# A nanobody against a Nostoc CopG domain protein

The starting design is a 122-residue nanobody whose CDRs and framework lie against helices of the target, a ribbon-helix-helix CopG domain-containing protein from Nostoc (possibly just one domain of it). All structures and binding effects here come from computation, not experiment.

Target sequence: MKSKESISYNTDPATMSSAVIAATAMGVSIEEIVRRAIREFASSLQSETRNCKEGRSKATTVYIYDEPTKRILQDTVTRTHLTKSTVVHKCLKKYLECYKLQIKQELEMLKDRLDRAAEVLAA

Starting nanobody: QVQLQESGGGLVQAGGSLRLSCAASGTISDILLYGWYRQAPGKERELVASILITGTTNYADSVKGRFTISRDNAKNTVYLQMNSLKPEDTAVYYCAVATLDSDDPDSFFDYWGQGTQVTVSS

Structure prediction before any mutation:
């Protein structure tokens, strides 16, 4: 039986808005978007020592059920000395930047299918 | 190319209701999704609700169960029904839309309305 792990993380409102859009467009949960982001981008993260101030944001909790993602997250924390929250935020930001066009294209394809279905039903 | 006009804001007592409207004009066939955001004084703009062209909706946890987003496809208008209003719902509410335009690298939403004030008194 897989145990679940909750992770609270902070992100900026623009990133959160983009994550909601991505989840909606892809037909998946925000948790799935976060899991994909960790799996793809955690290995590319580097340790950073810089003064970075972000706007205020709400903590968001996600649940990770699968052992591979939990391991990647913990290994990345160990390697980079970043917090889990920072790893999640950075991965999510990279994912949304990388896939912005694809996410909009998925929305356009959905719109096209809906428009064609509506035309068929009206005929 | 899309223009948005919000309406329906105002002053209401706590526990009351308001219905916001956002009328879209211009190249409306390009719209993929609508969003409602709000911004209180001294706070950052936050997503309140969104609706895809498929009808799929999403809500911020703080408004779930109290607010409902809906569309009228014939009028190209999206609505936000706000029930059980609380003083912390006081903000300027903005309508926004996503299209395939890619001019803003940090945001999915390409076009925004001017906003409508909602004030909830205790």
């Amino acid at each position: 039986m897989k145990s679940k792990e909750s992770i609270s993380y902070n992100t900026d409102p623009a990133t959160m808005s983009s994550a909601v859009i991505a989840a909606t467009a892809m037909g998946v949960s925000i948790e799935e978007i976060v899991r994909r982001a960790i799996r793809e981008f955690a290995s590319s993260l580097q340790s950073e020592t810089r003064n970075c101030k972000e706007g205020r944001s709400k903590a968001t909790t996600v649940y990770i059920y699968d052992e591979p993602t939990k391991r990647i997250l913990q290994d990345t924390v160990t390697r980079t000395h970043l917090t889990k929250s920072t790893v999640v935020h950075k991965c999510l930001k990279k994912y949304l930047e990388c896939y912005k066009l694809q996410i909009k294209q998925e929305l356009e394809m959905l719109k096209d299918r809906l428009d064609r279905a509506a035309e068929v039903l009206a005929a | 190319q899309v223009q948005l006009q919000e309406s329906g804001g105002g002053l209401v007592q706590a526990g009351g209701s308001l219905r916001l409207s956002c009328a879209a004009s211009g190249t409306i066939s390009d719209i993929l999704l609508y969003g409602w955001y709000r911004q209180a004084p001294g706070k950052e703009r936050e997503l309140v609700a969104s609706i895809l062209i498929t009808g799929t909706t999403n809500y911020a946890d703080s408004v779930k169960g109290r607010f409902t987003i809906s569309r009228d496809n014939a009028k190209n208008t999206v609505y936000l029904q706000m029930n059980s209003l609380k003083p912390e719902d006081t903000a300027v509410y903005y309508c926004a839309v996503a299209t395939l335009d890619s001019d803003d690298p940090d945001s999915f939403f390409d076009y925004w309305g001017q906003g409508t004030q909602v004030t909830v008194s205790s």

Numbering runs sequentially along each chain, without an antibody scheme. The binder's framework and CDR2 cover target P13, S17, V20 and T24, while CDR1 and CDR2 reach target L107 through L114. In CDR3, F108 nestles among target S18, I21, K100, I103 and K104, and D110 forms a salt bridge with that last lysine.

Mutations are always in the binder. Each trial is compared with the baseline, the best design so far.

## Trial 1: L52Q+N58Y

Would you keep the L52Q+N58Y variant or drop it?

Prediction: Keep it; binding improves. In CDR2, Q52 stays against target T24 but gives up leucine's contact with target L107. Y58 still touches target V20 but loses asparagine's hydrogen bond to T24. These contacts don't explain the gain, though a ring may cover the helix better. Both mutations enter the baseline.

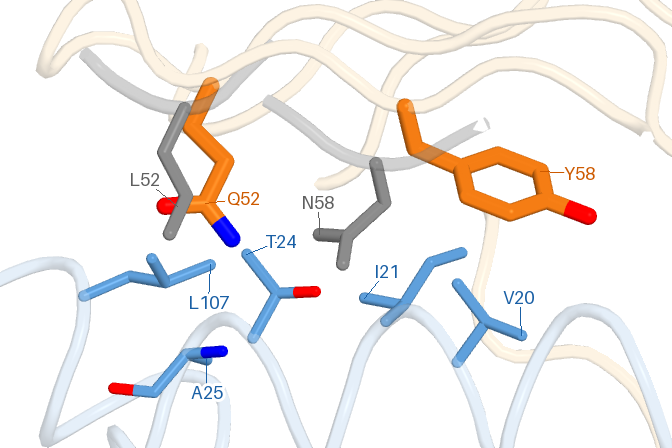
L52Q+N58Y near target V20, I21, T24 and L107, with old side chains gray, new ones orange and target residues blue. These views use one predicted model apiece and draw its polar contacts as dashes; the text goes by what most predictions agree on, which may be fewer bonds.

## Trial 2: D103E+D104M

What is your verdict on D103E+D104M: a help, a hindrance, or neither?

Prediction: A hindrance. In the baseline's CDR3, D103 grazes target K100 and D104 hydrogen-bonds to it through the backbone. The variant has no reliable modelled placement, so the cause is unclear; longer side chains may disturb the loop.

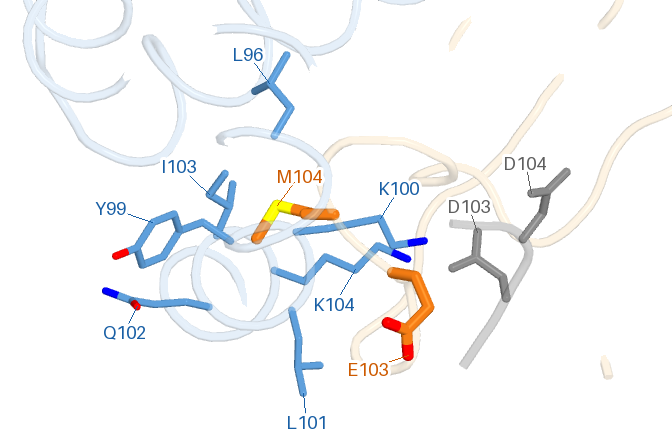
D103E+D104M laid onto the earlier pose, near target L96, K100 and K104.

## Trial 3: T54I+T56I

Imagine the baseline with only T54I+T56I changed. How would its affinity compare?

Prediction: Higher affinity. In CDR2, I54 keeps threonine's contacts with target L110 and L114 and adds T24, where I56 also rests. Isoleucine is branched like threonine but lacks the hydroxyl, which plausibly suits this greasy patch. The pair is carried forward.

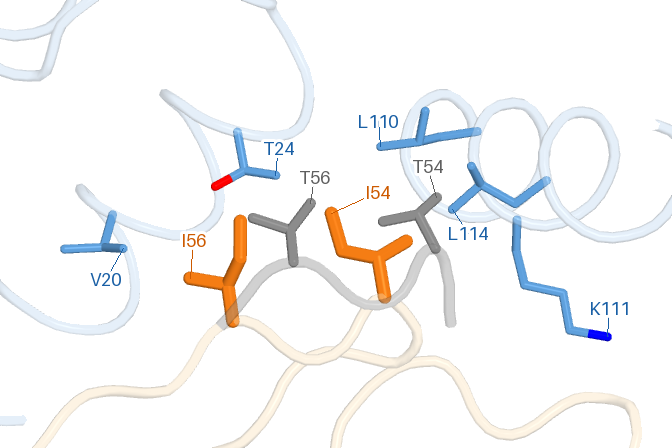
T54I+T56I beside target T24, L110 and L114.

## Trial 4: Q52L+Y58N

What happens to binding if we go with Q52L+Y58N?

Prediction: It gets much weaker. This restores the starting residues. In the current baseline, Q52 touches target I21 and hydrogen-bonds to T24, while Y58 spans target P13, M16, S17 and V20. L52 regains target L107 but cannot make that bond, and N58 reaches only V20. Binder S50 also loses its hydrogen bond to target S17. Lost coverage and polar contacts probably both matter.

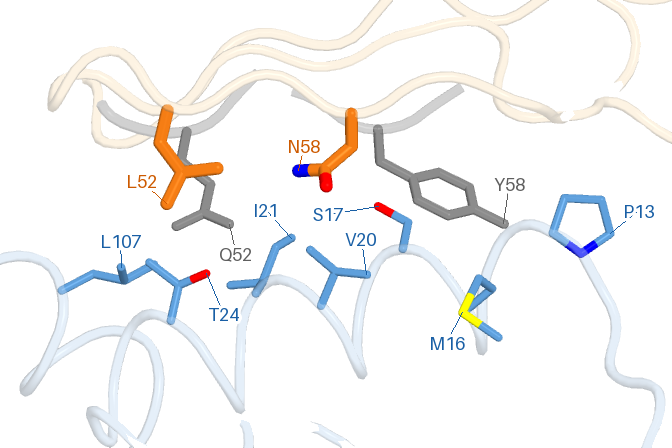
Q52L+Y58N with target P13, M16, S17, V20, T24 and L107.

## Trial 5: Q52M+Y58I

Is Q52M+Y58I tolerated without loss of affinity?

Prediction: No, affinity is lost. M52 keeps the packing against target I21 and T24 but not the hydrogen bond. I58 meets target V20 and I21 in place of tyrosine's reach toward P13, and binder S50 again lets go of target S17. Hydrophobicity alone seems insufficient here.

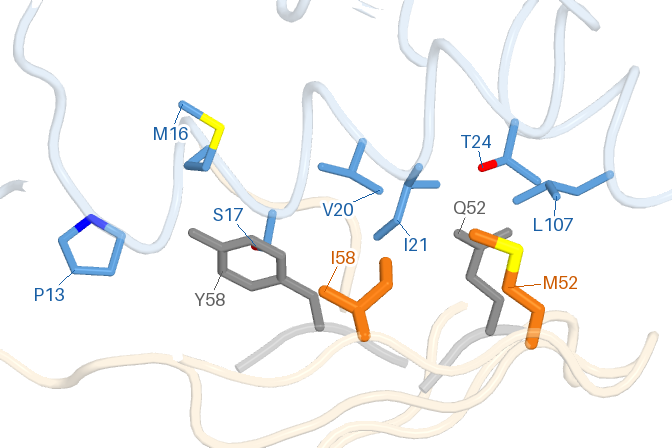
Q52M+Y58I with target P13, M16, S17, V20, I21 and T24.

## Trial 6: Y58N+P105S

I only have budget for variants that improve binding. Does Y58N+P105S qualify?

Prediction: It doesn't; binding falls sharply. In CDR3, P105 only brushes target E97 and K100, whereas S105 makes a backbone hydrogen bond to K100. But N58 again touches only target V20, and the bond from binder S50 to target S17 disappears. The resemblance to trial 4 points to the missing tyrosine.

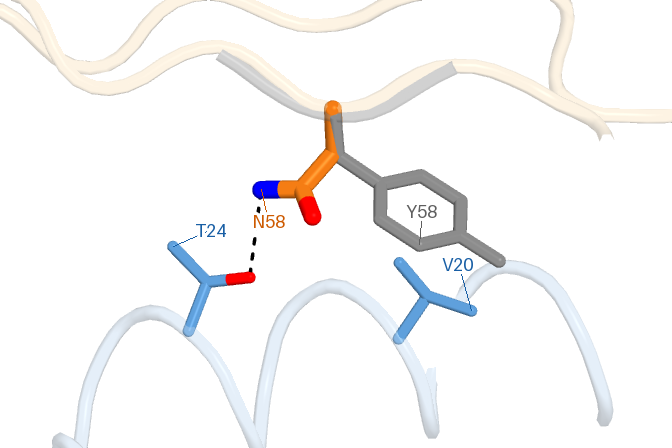
Y58N near target V20 and T24, with the old binder laid onto the new pose.

## Trial 7: S50A+D110G

Would you keep S50A+D110G or drop it?

Prediction: Drop it; binding suffers badly. Alanine lacks the hydroxyl with which CDR2's S50 can bond to target S17, and glycine removes CDR3's salt bridge to target K104. No dependable pose emerges, and either loss could be responsible.

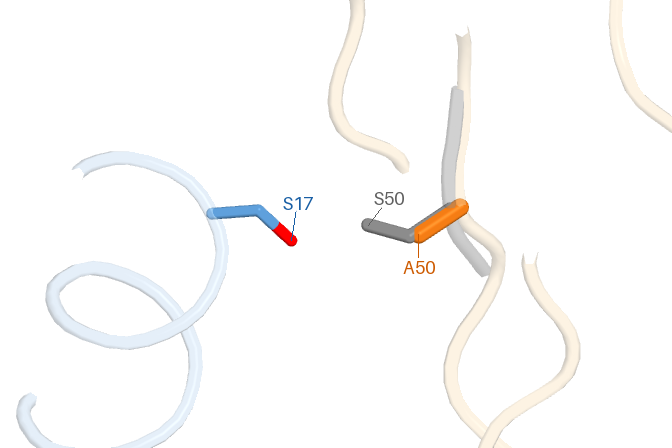
S50A laid onto the earlier pose, beside target S17.

## Trial 8: Y58V+F108Y

Is Y58V+F108Y a help, a hindrance, or neither?

Prediction: A major hindrance. Valine is probably too short to span target P13 to V20. At 108, tyrosine adds a hydroxyl to a ring surrounded partly by nonpolar target I21, L96 and I103. The variant's position is too uncertain to test either explanation.

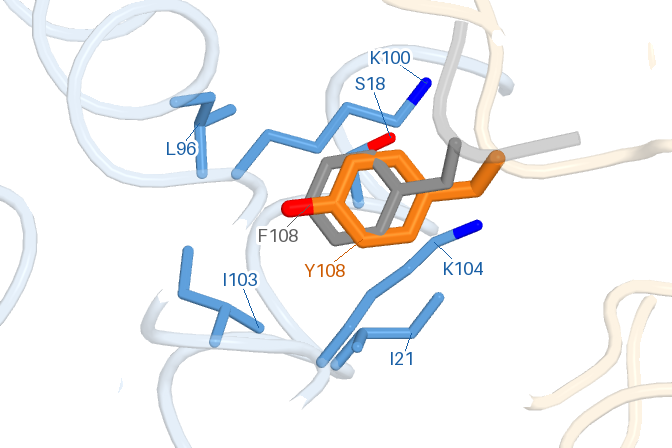
F108Y among target S18, I21, L96, K100, I103 and K104.

## Trial 9: Y58S+T99Q

How would a version differing only by Y58S+T99Q compare in affinity?

Prediction: Far lower affinity, with no trustworthy pose. Serine offers a hydroxyl without the ring that lies across target P13, M16, S17 and V20. CDR3's T99 bonds to target K104 through its backbone, so glutamine's effect is harder to judge.

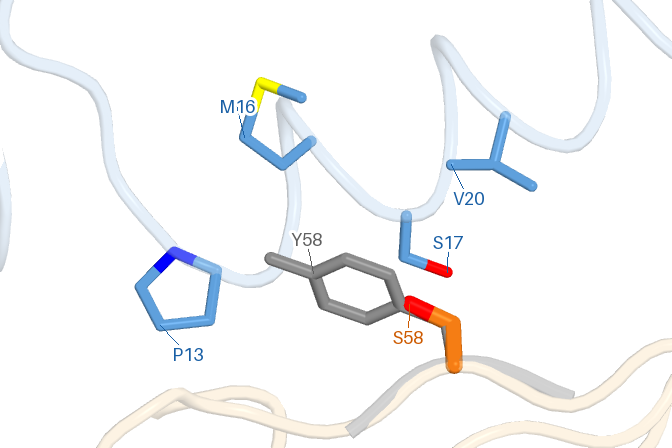
Y58S laid onto the earlier pose, with target P13, M16, S17 and V20.

## Trial 10: L33R+Y58W

What happens to binding with L33R+Y58W?

Prediction: It weakens greatly, and the complex cannot be modelled with confidence. CDR1's L33 sits against target I21 and L107, likely a poor place for arginine's charge. Tryptophan keeps position 58 aromatic but may be too bulky for tyrosine's site. The two effects can't be separated.

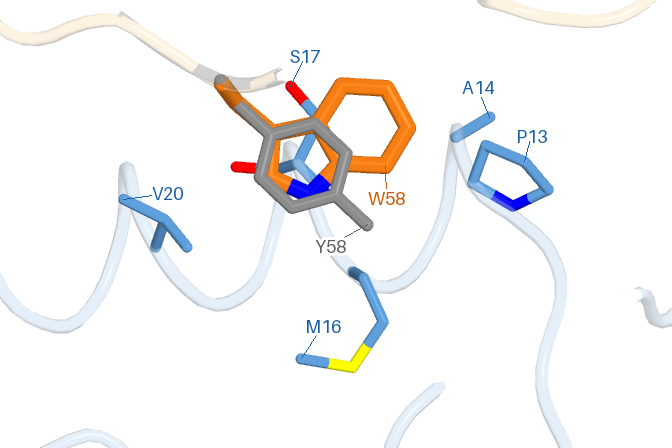
Y58W laid onto the earlier pose, with target P13, A14, M16, S17 and V20.

## Trial 11: I53Y+P105S

Can the binder take I53Y+P105S without losing affinity?

Prediction: Yes, and affinity even improves. In CDR2, I53 touches only target K111; Y53 extends to L114 and D115 and hydrogen-bonds to that aspartate. A ring with a polar tip suits such a mixed surface. S105 again gains its backbone bond to target K100. Either may contribute, and both join the baseline.

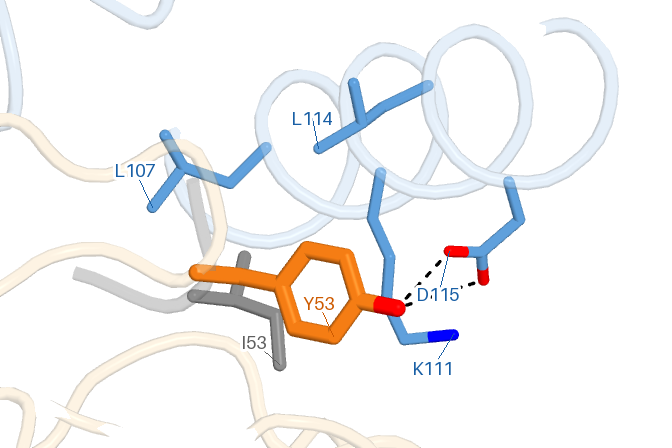
I53Y beside target L107, K111, L114 and D115.

## Trial 12: S107A+F108W

If only improvements are worth the budget, does S107A+F108W qualify?

Prediction: It doesn't; binding goes down. In CDR3, A107 preserves the backbone bond to target K100, and W108 keeps phenylalanine's contacts while adding target L96. Binder L33, however, loses target L107. The larger ring may nudge its neighbours, but the contacts give no clear explanation.

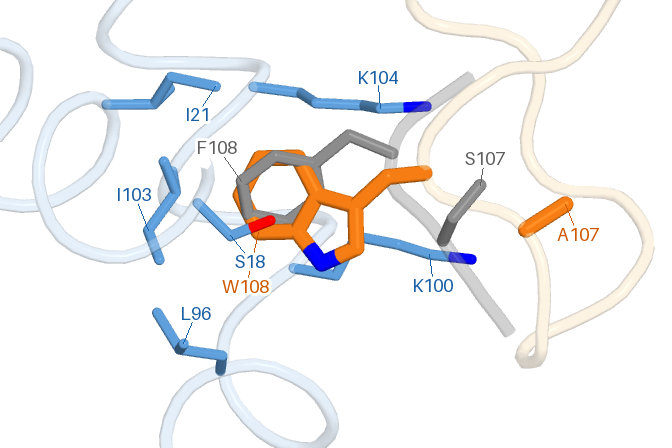
S107A+F108W among target S18, I21, L96, K100, I103 and K104.

## Trial 13: Y58L+S107T

Should Y58L+S107T be kept or dropped?

Prediction: Drop it; binding suffers greatly. T107 retains the backbone bond to target K100. L58 trades target P13, M16 and S17 for V20 and I21, and framework L47 slips off target P13 and A14. As with isoleucine in trial 5, this end of the helix appears to lose its cover.

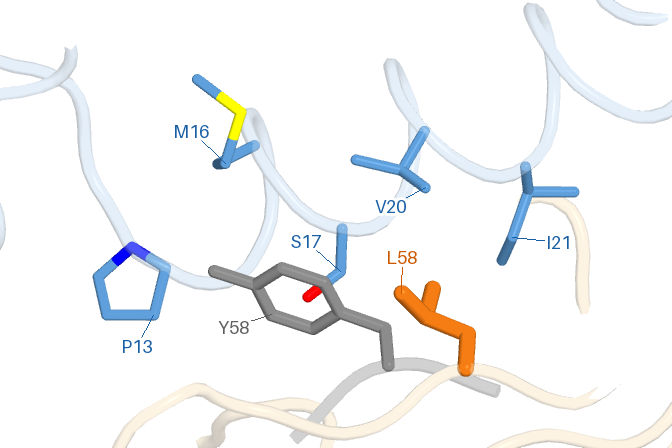
Y58L with target P13, M16, S17, V20 and I21.

## Trial 14: D30T+S102N

What is the verdict on D30T+S102N: help, hindrance, or neither?

Prediction: Neither, really. CDR1's D30 forms a salt bridge with target K111 but also lies near acidic target E108 and D112. T30 still rests on K111 and sheds both attraction and repulsion, which may cancel. CDR3 position 102 makes no lasting target contact either way. The baseline stays.

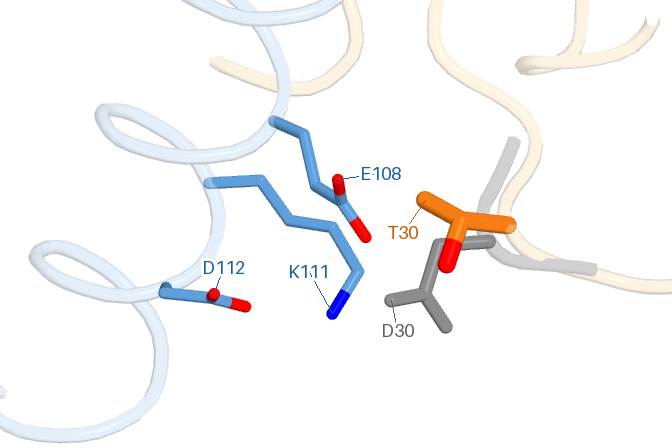
D30T near target E108, K111 and D112.

## Trial 15: F108V+D110N

Imagine the baseline carrying F108V+D110N. How would its affinity compare?

Prediction: Much lower affinity. Valine probably underfills the space among target S18, I21, K100 and I103, and neutral asparagine cannot form the salt bridge to target K104. With no credible pose, the blame can't be divided.

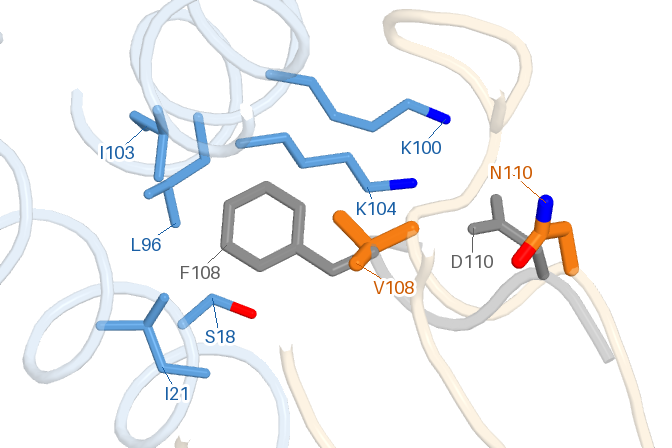
F108V+D110N laid onto the earlier pose, near target I21, K100, I103 and K104.

## The best design

The best design comes from trial 11 and carries L52Q+I53Y+T54I+T56I+N58Y+P105S. It is predicted to bind far better than the start, with a confidently modelled interface.

Final nanobody: QVQLQESGGGLVQAGGSLRLSCAASGTISDILLYGWYRQAPGKERELVASIQYIGITYYADSVKGRFTISRDNAKNTVYLQMNSLKPEDTAVYYCAVATLDSDDSDSFFDYWGQGTQVTVSS

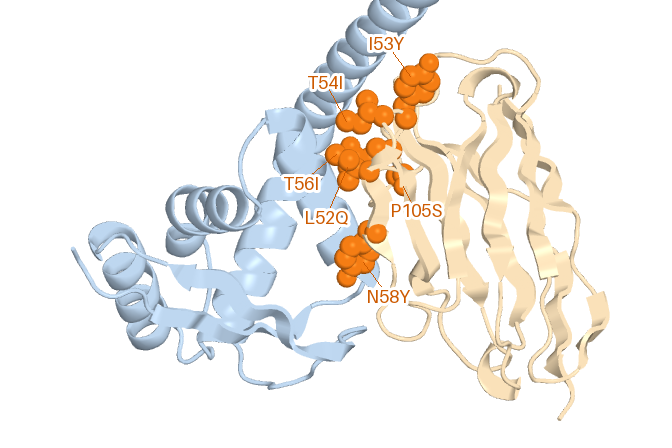
The final complex, with the target pale blue, the binder pale orange and side chains that differ from the start as orange spheres.

## What this target wants

The predictions favor a CDR2 that combines broad packing with well-placed polar groups. Y58 covers target P13, M16 and S17, and every variant replacing it fares worse. S50 and Q52 hydrogen-bond to target S17 and T24, and Y53 to target D115. Nonpolar I54 and I56 suit target L110, L114 and T24.

Elsewhere, they favor leucine at 33 against target I21 and L107, phenylalanine at 108 between target I21 and I103, and an acid at 110 facing target K104. Binder positions 99, 105 and 107 add backbone bonds to target K104 and K100, while 30 and 102 appear forgiving.

They argue against replacing the rings at 58 and 108, even with other aromatics, putting charge at 33, lengthening 103 and 104, or removing the polar groups at 50, 52 and 110. Because every trial changes two residues, each single-position preference remains an inference.